# Tuning a minibinder against a phosphate-binding protein

The starting design is a 90-residue minibinder that rests its second and third helices against a phosphate ABC transporter substrate-binding protein from Gammaproteobacteria. All structures and binding changes here are computed predictions, unconfirmed by measurement.

Target sequence: MKNNTAKKLCKQATSFIALLVVSSVSSSYALSASDQYAIISFNPDLEPLSVSKAKKLYRGKTKKLQGNKIELSDWPEGAAVRKDFYQELLGKTVAQMNAHWASLSFSGKARPPKVVGNNAISVIEWLDDDKSRIGYVPLEEVPSNANVIYVVGSEK

Starting binder: NEIREIIQRLIDAVKRLGKEPPKELAKEFEQIYKDLVANEDKISDKDYSELAQIIIRFIIALLHGQYKTPKGKTPEELIKKIEKIRKKVQ

A model of the two together, with the target as the first chain:
Amino acid sequence: MKNNTAKKLCKQATSFIALLVVSSVSSSYALSASDQYAIISFNPDLEPLSVSKAKKLYRGKTKKLQGNKIELSDWPEGAAVRKDFYQELLGKTVAQMNAHWASLSFSGKARPPKVVGNNAISVIEWLDDDKSRIGYVPLEEVPSNANVIYVVGSEK
Amino acid sequence: NEIREIIQRLIDAVKRLGKEPPKELAKEFEQIYKDLVANEDKISDKDYSELAQIIIRFIIALLHGQYKTPKGKTPEELIKKIEKIRKKVQ
């Protein structure tokens, strides 16, 4: 008649471990606030943009930079990086920018930026494959060999 | 004027390279960049491009815990270049 002791010990151990793990993870996860983003290219000849040129770029109003055709990238619709980038650069929500790009695409005025991946490494690798490509990443994620042409969040 | 003060802050920040924690000094270069962008209409496009490129390169290098000047250039040579731009602005 020894069954009651084993059941009691299992319940206590499970509750204790779950509580500690949740507390630690919550504290560490408050670091999602990157305040700045970099518009980057692997074309070393691109010069830094003015604030108006940076805004025009991601409004789809720029076909060439310094005589070179360009190809833009974007992050997935649900990415915090995309939300923060458009809010800081253009003061627009993701929904507003989705509608804007759809309108330009429908009228044939611009193609939407290509969604290339959901992490900075994938975005950087895609940008590095073609010097005509331009995208954005969190400032802390910029590799030392990338050409940063605008730092978003600096115009305020 | 405001643009001359911004350029002087850049000169002073370059002199502090290797003397302060890289990430704290990067914050100063980030603020100088903000102020330059806000005053870009007060400087020629060529001089804006040169100053912005210098500032951005130091921001990225300092965020990686490093100082990166162009190969064969000292901080003193870079300061002389920046001073020439400051004198043009008055």

From helix 2, binder Tyr33 and Glu40 hydrogen-bond to the target backbone at Val151 and Val51, respectively, and binder Val37 touches Val51. From helix 3, binder Tyr48 and Ala52 meet the target's Pro48–Ser50 loop. Binder Ile56, Ile60 and Leu63 cover target Val148, Val142 and Leu139, while binder His64 hydrogen-bonds to the Val142 backbone.

## Variant 1: I56V

Binder Ile56 rests against target Val148. Suppose someone swapped in I56V. Would that be a predicted upgrade for binding?

Result: No, a large downgrade, with no reliable binding pose. Valine is one carbon smaller and probably fills this hydrophobic contact less well. The starting design remains the current lead.

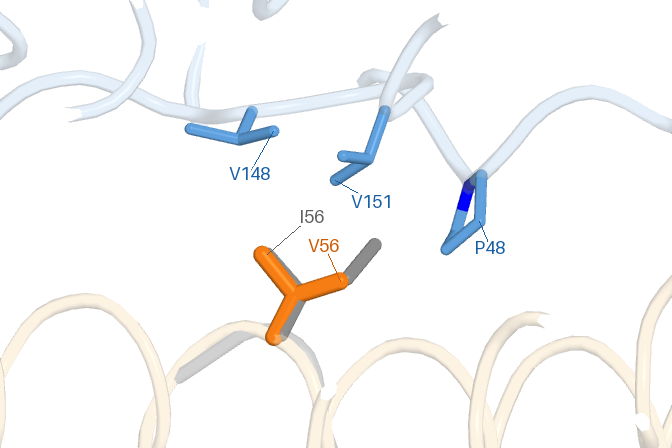
I56V overlaid on the earlier pose, with the old side chain gray, the new one orange, and target Pro48, Val148 and Val151 blue. Only one of the repeated predictions is pictured each time, with dashes for its possible hydrogen bonds; the text counts only contacts that most of the models share.

## Variant 2: K34L

Binder Lys34, in helix 2, grazes target Gly153 and Ser154. Is K34L a predicted upgrade?

Result: No, a downgrade. Leu34 only brushes Gly153, and a shorter, nonpolar side chain may be a poor match for this polar stretch.

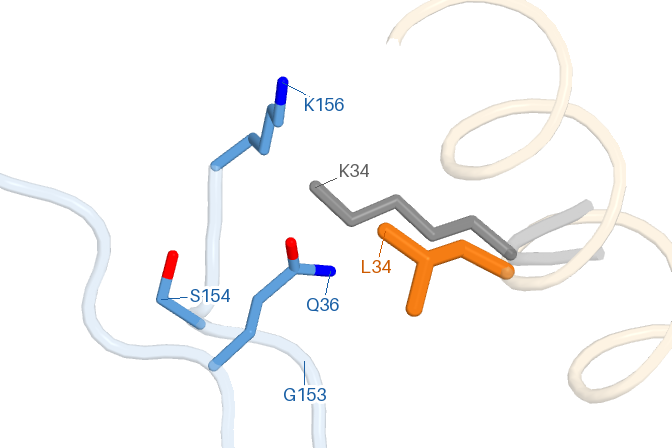
K34L with target Gln36, Gly153, Ser154 and Lys156.

## Variant 3: Y48F/F58L

Binder Tyr48 lies against target Leu49 and Ser50 and hydrogen-bonds to the Leu49 backbone. Binder Phe58 has no persistent target contact. Is it true that Y48F/F58L would leave predicted binding unaffected?

Result: No, it drops sharply, and no dependable pose emerges. Losing the tyrosine hydroxyl could be responsible, as could altered packing within the binder, but the substitutions cannot be separated.

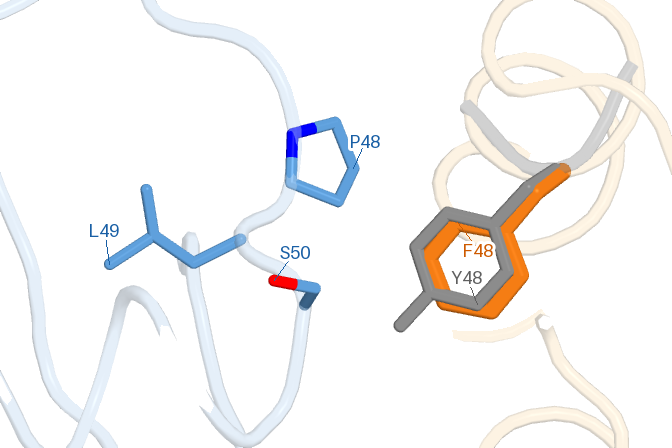
Y48F overlaid on the earlier pose, with target Pro48, Leu49 and Ser50.

## Variant 4: S49F

Binder Ser49, in helix 3, lightly touches target Glu47 and Pro48. What does S49F do to the modelled interaction?

Result: It loosens it greatly, leaving the binder's placement uncertain. A bulky, nonpolar ring probably fits badly beside this charged loop.

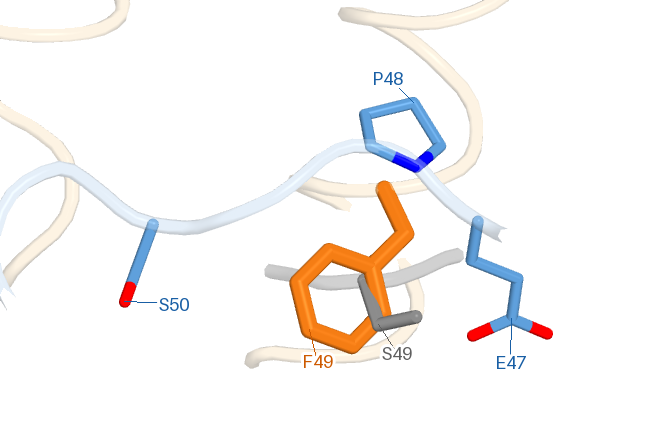
S49F with target Glu47, Pro48 and Ser50.

## Variant 5: K34R/Q53R

Binder Lys34 skims target Gly153 and Ser154, and binder Gln53 skims target Pro48. With K34R/Q53R, is predicted binding increased, decreased or unchanged?

Result: Increased, and this becomes the current lead. The pose shifts: Arg34 settles against Ser154, while Arg53 lies on Pro48 and hydrogen-bonds to the backbone of target Leu46. Arginine's reach and hydrogen-bond donors plausibly help, though neither substitution can take the credit alone.

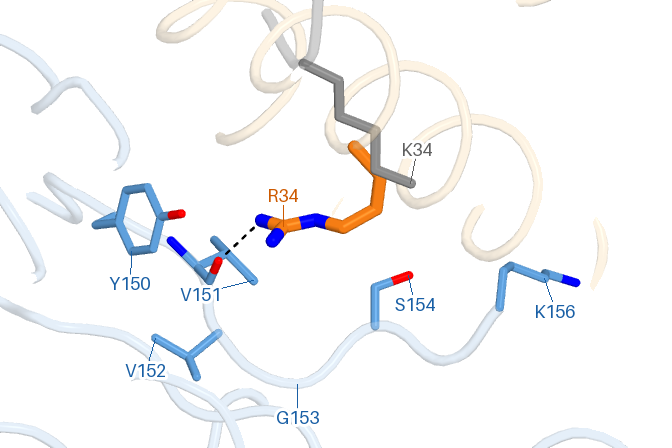
K34R with target Tyr150 through Ser154 and Lys156.

## Variant 6: Y33F

Binder Tyr33 sits against target Val151 and hydrogen-bonds to its backbone. Suppose someone swapped in Y33F. Would that upgrade predicted binding?

Result: No, it is a large downgrade, without a trustworthy pose. Only the hydroxyl is removed, which suggests that its bond to the target strand anchors helix 2.

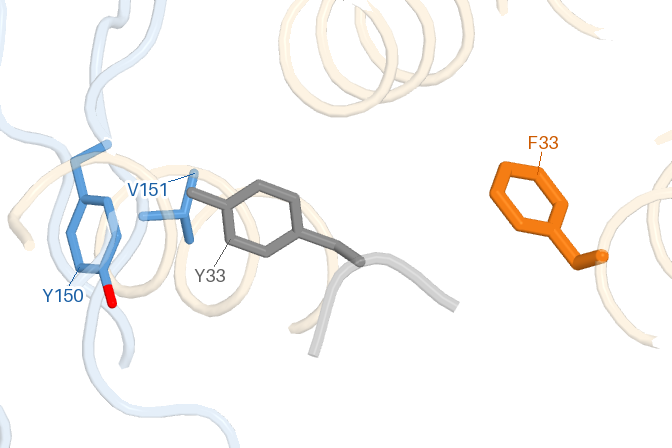
Y33F overlaid on the earlier pose, with target Tyr150 and Val151.

## Variant 7: Q31Y

Binder Gln31, in helix 2, makes no lasting contact with the target. Is Q31Y a predicted upgrade?

Result: No, a large downgrade. The binder cannot be placed reliably, and the contacts do not explain why.

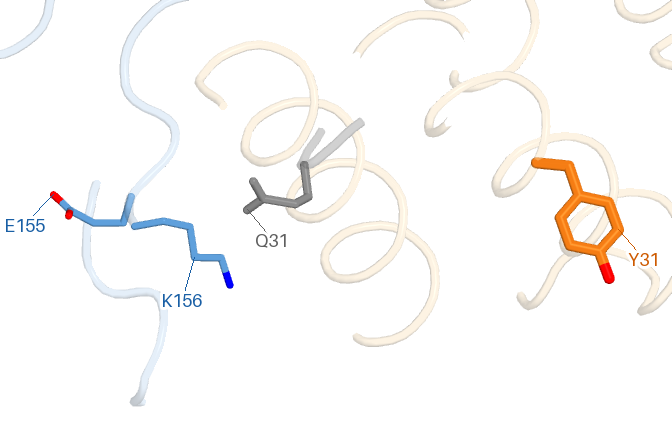
Q31Y overlaid on the earlier pose, with target Glu155 and Lys156.

## Variant 8: S49Q

In the current lead, binder Ser49 touches and hydrogen-bonds to target Glu47. Is it true that S49Q would leave predicted binding unaffected?

Result: No, it rises, and S49Q is carried forward. In a shifted pose, Gln49 lies against target Glu47 and Pro48. Binder Arg53 gains a salt bridge to Glu47, while binder Arg34 loses its packing against target Ser154. The longer polar side chain may seat the helix so that the opposite charges can pair.

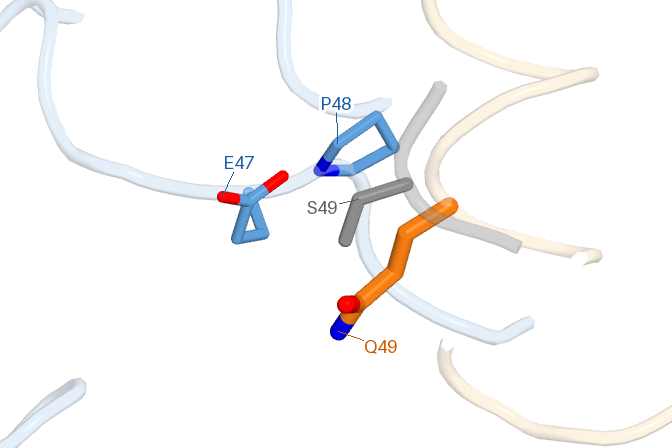
S49Q with target Glu47 and Pro48.

## Variant 9: Y33W/A52E

Binder Tyr33 bonds to the backbone of target Val151, and binder Ala52 sits against target Pro48. What does Y33W/A52E do to the modelled interaction?

Result: It loosens it severely, and no clear pose remains. Tryptophan lacks the tyrosine hydroxyl, and glutamate brings bulk and charge to a small nonpolar contact. Either or both could be responsible.

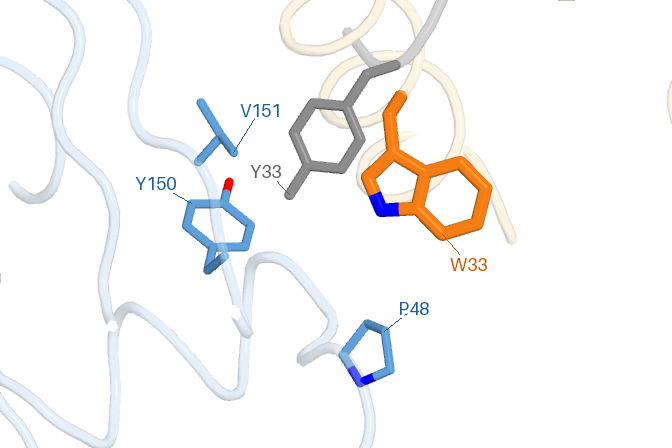
Y33W overlaid on the earlier pose, with target Pro48, Tyr150 and Val151.

## Variant 10: H64T

In the current lead, binder His64 only grazes the target's Val142–Ser144 loop. With H64T, is predicted binding increased, decreased or unchanged?

Result: Greatly decreased. The binder adopts a different pose in which Thr64 has no consistent target contact. Threonine may be too short to reach the loop, and its branching is generally less favorable in a helix.

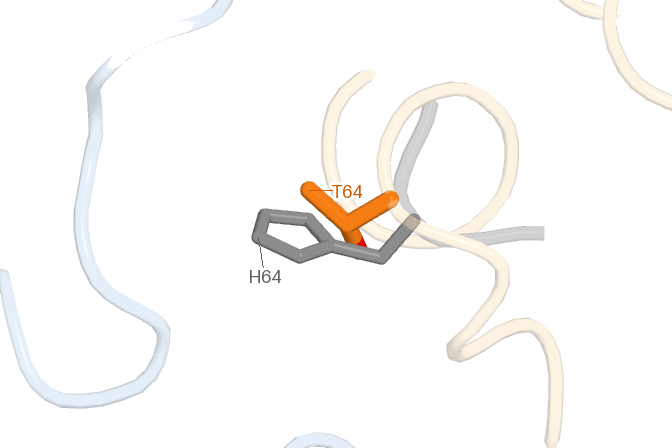
H64T with the old binder overlaid on the new pose and no target residue near enough to draw.

## Variant 11: E40R

Binder Glu40 touches target Ser50 and hydrogen-bonds to the Val51 backbone. Suppose someone swapped in E40R. Would that be a predicted upgrade?

Result: No, a large downgrade, with no settled pose. Glutamate probably accepts a hydrogen bond from the backbone NH at the start of a target helix, a role arginine's side chain cannot fill.

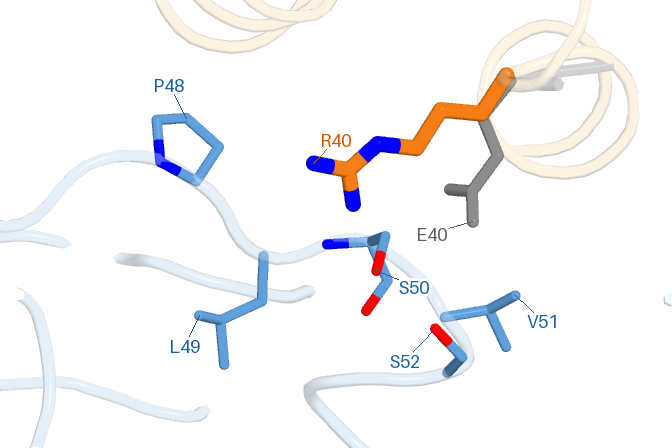
E40R overlaid on the earlier pose, with target Pro48 through Ser52.

## Variant 12: K27R

Binder Lys27, in helix 2, has no regular partner on the target. Is K27R a predicted upgrade?

Result: No, more of a sidegrade, so the current lead keeps lysine. Arg27 finds no regular partner either, and keeping the same charge here probably changes little.

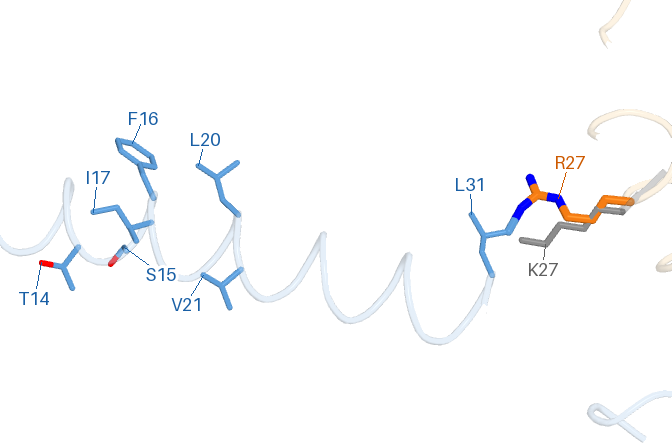
K27R with target residues including Phe16, Ile17, Leu20 and Leu31.

## Variant 13: Q49N

Binder Gln49 lies against target Glu47 and Pro48. Is it true that Q49N would leave predicted binding unaffected?

Result: No, it drops. Asn49 keeps the same partners, but the pose shifts and binder Lys27 comes against target Glu155. The shorter amide may require a less favorable seating, though the contacts alone do not explain the loss.

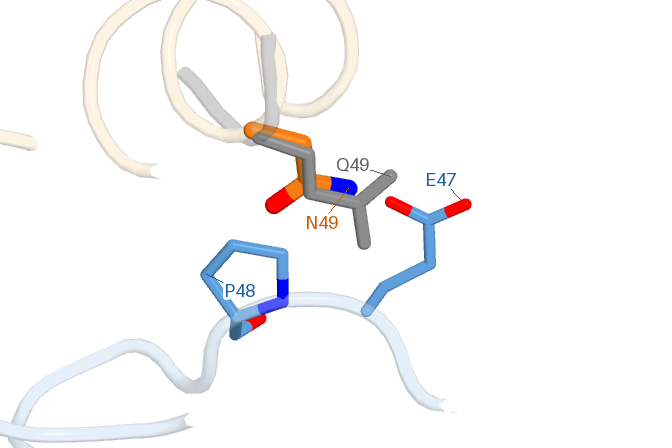
Q49N with target Glu47 and Pro48.

## Variant 14: E30L

Binder Glu30, in helix 2, sits close to target Glu155. What does E30L do to the modelled interaction?

Result: It tightens it, and E30L joins the current lead. Leu30 rests on target Gln36, to which binder Arg34 now hydrogen-bonds. Binder His64 gains contact with target Pro143, while binder Gln49 loses its packing against target Pro48. Relief of repulsion between the glutamates probably helps, along with the new packing.

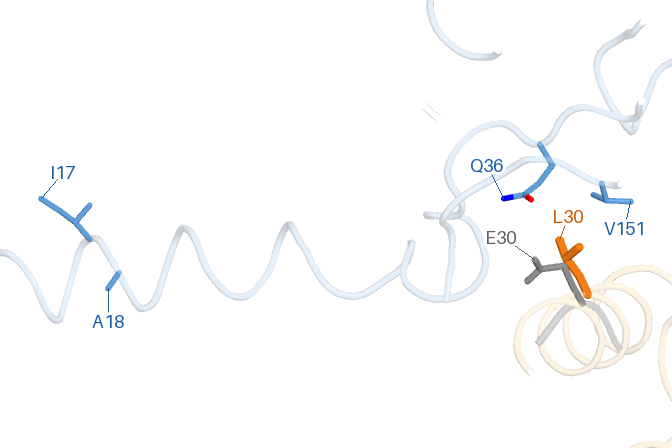
E30L with target Ile17, Ala18, Gln36 and Val151.

## Variant 15: K27R/Q31R

Binder Lys27 now brushes target Leu31, and binder Gln31 brushes target Glu155. With K27R/Q31R, is predicted binding increased, decreased or unchanged?

Result: Greatly decreased, with no credible pose. Such faint contacts do not explain the loss, and this variant alone cannot assign it to either substitution.

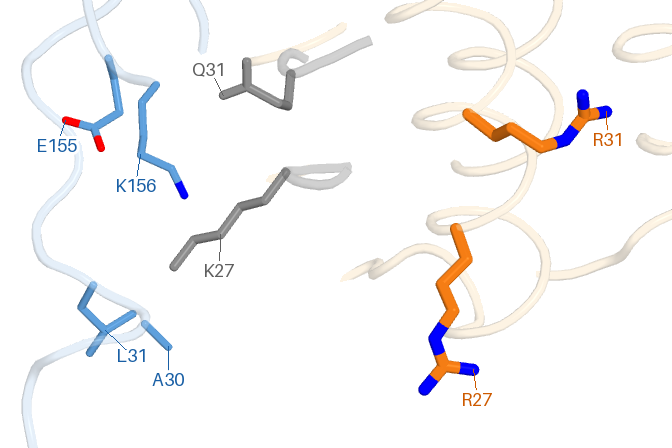
K27R/Q31R overlaid on the earlier pose, with target Ala30, Leu31, Glu155 and Lys156.

## Variant 16: H64K

Binder His64 now hydrogen-bonds to the backbone of target Val142 and touches Pro143 and Ser144. Suppose someone swapped in H64K. Would that upgrade predicted binding?

Result: No, more of a wash, and histidine stays. Lys64 keeps the backbone bond and the Ser144 contact, while binder Gln49 replaces Arg53 against target Pro48. A hydrogen-bond donor with enough reach seems to suffice.

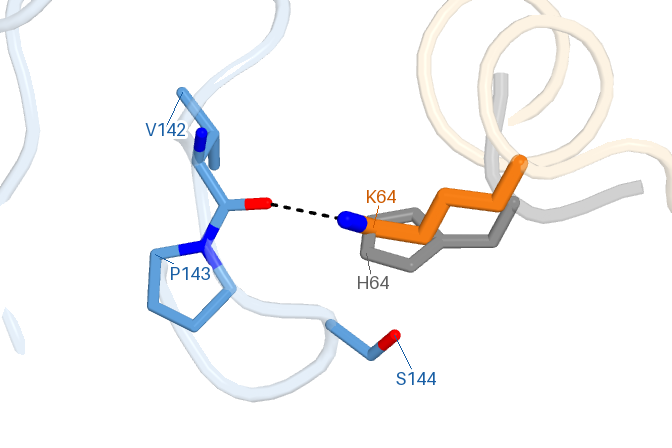
H64K with target Val142, Pro143 and Ser144.

## Variant 17: Q31R

Binder Gln31 makes glancing contact with target Glu155. Is Q31R alone a predicted upgrade?

Result: No, a large downgrade, with no reliable placement. Q31R is thus enough to account for the loss with K27R/Q31R. Arginine might have been expected to pair with Glu155, and the contacts leave the result unexplained.

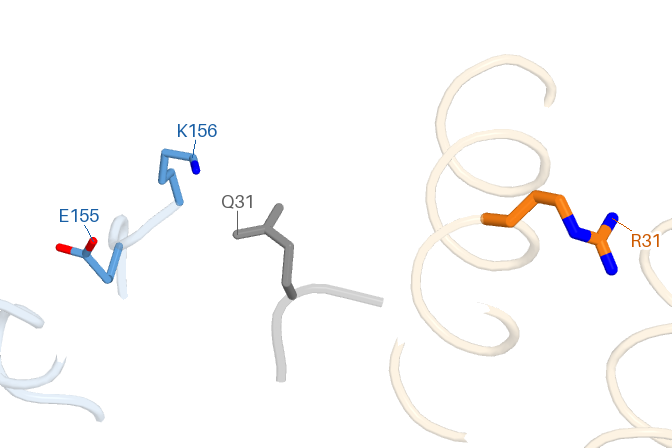
Q31R overlaid on the earlier pose, with target Glu155 and Lys156.

## Which design comes out on top?

The best design is variant 14, carrying E30L/K34R/S49Q/Q53R. It is predicted to bind far better than the start, and its interface is modelled with confidence.

Final binder: NEIREIIQRLIDAVKRLGKEPPKELAKEFLQIYRDLVANEDKISDKDYQELARIIIRFIIALLHGQYKTPKGKTPEELIKKIEKIRKKVQ

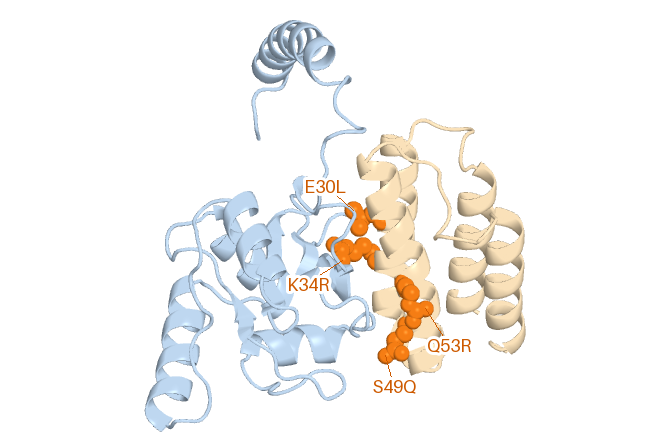
The final complex, with the target pale blue, the binder pale orange, and side chains that differ from the start as orange spheres.

## What does this target want from a binder?

The predictions favor side chains that hydrogen-bond to the target's backbone. Binder Tyr33 and Arg34 engage the target's Val151–Val152 strand, binder Glu40 and Tyr48 its Leu49–Val51 stretch, and histidine or lysine at binder position 64 its Val142 loop.

They also favor close nonpolar packing, with binder Ile56, Ile60 and Leu63 over target Val148, Val142 and Leu139. Binder Leu30, Val37 and Ala52 meet target Gln36, Tyr150 and Pro48, respectively. Beside target Glu47, the preferred binder residues are Gln49 and a salt-bridging Arg53. Support for binder positions 37, 60 and 63 comes only from modelled contacts, and the roles of Arg34, Tyr48, Ala52 and Arg53 are not isolated.

The predictions argue against removing the binder's Tyr33 hydroxyl, shortening Ile56 or Gln49, reversing the charge of Glu40, or leaving an acid near target Glu155. They also disfavor leucine at binder position 34, phenylalanine at 49, threonine at 64, and tyrosine or arginine at 31, a position that matters despite hardly meeting the target.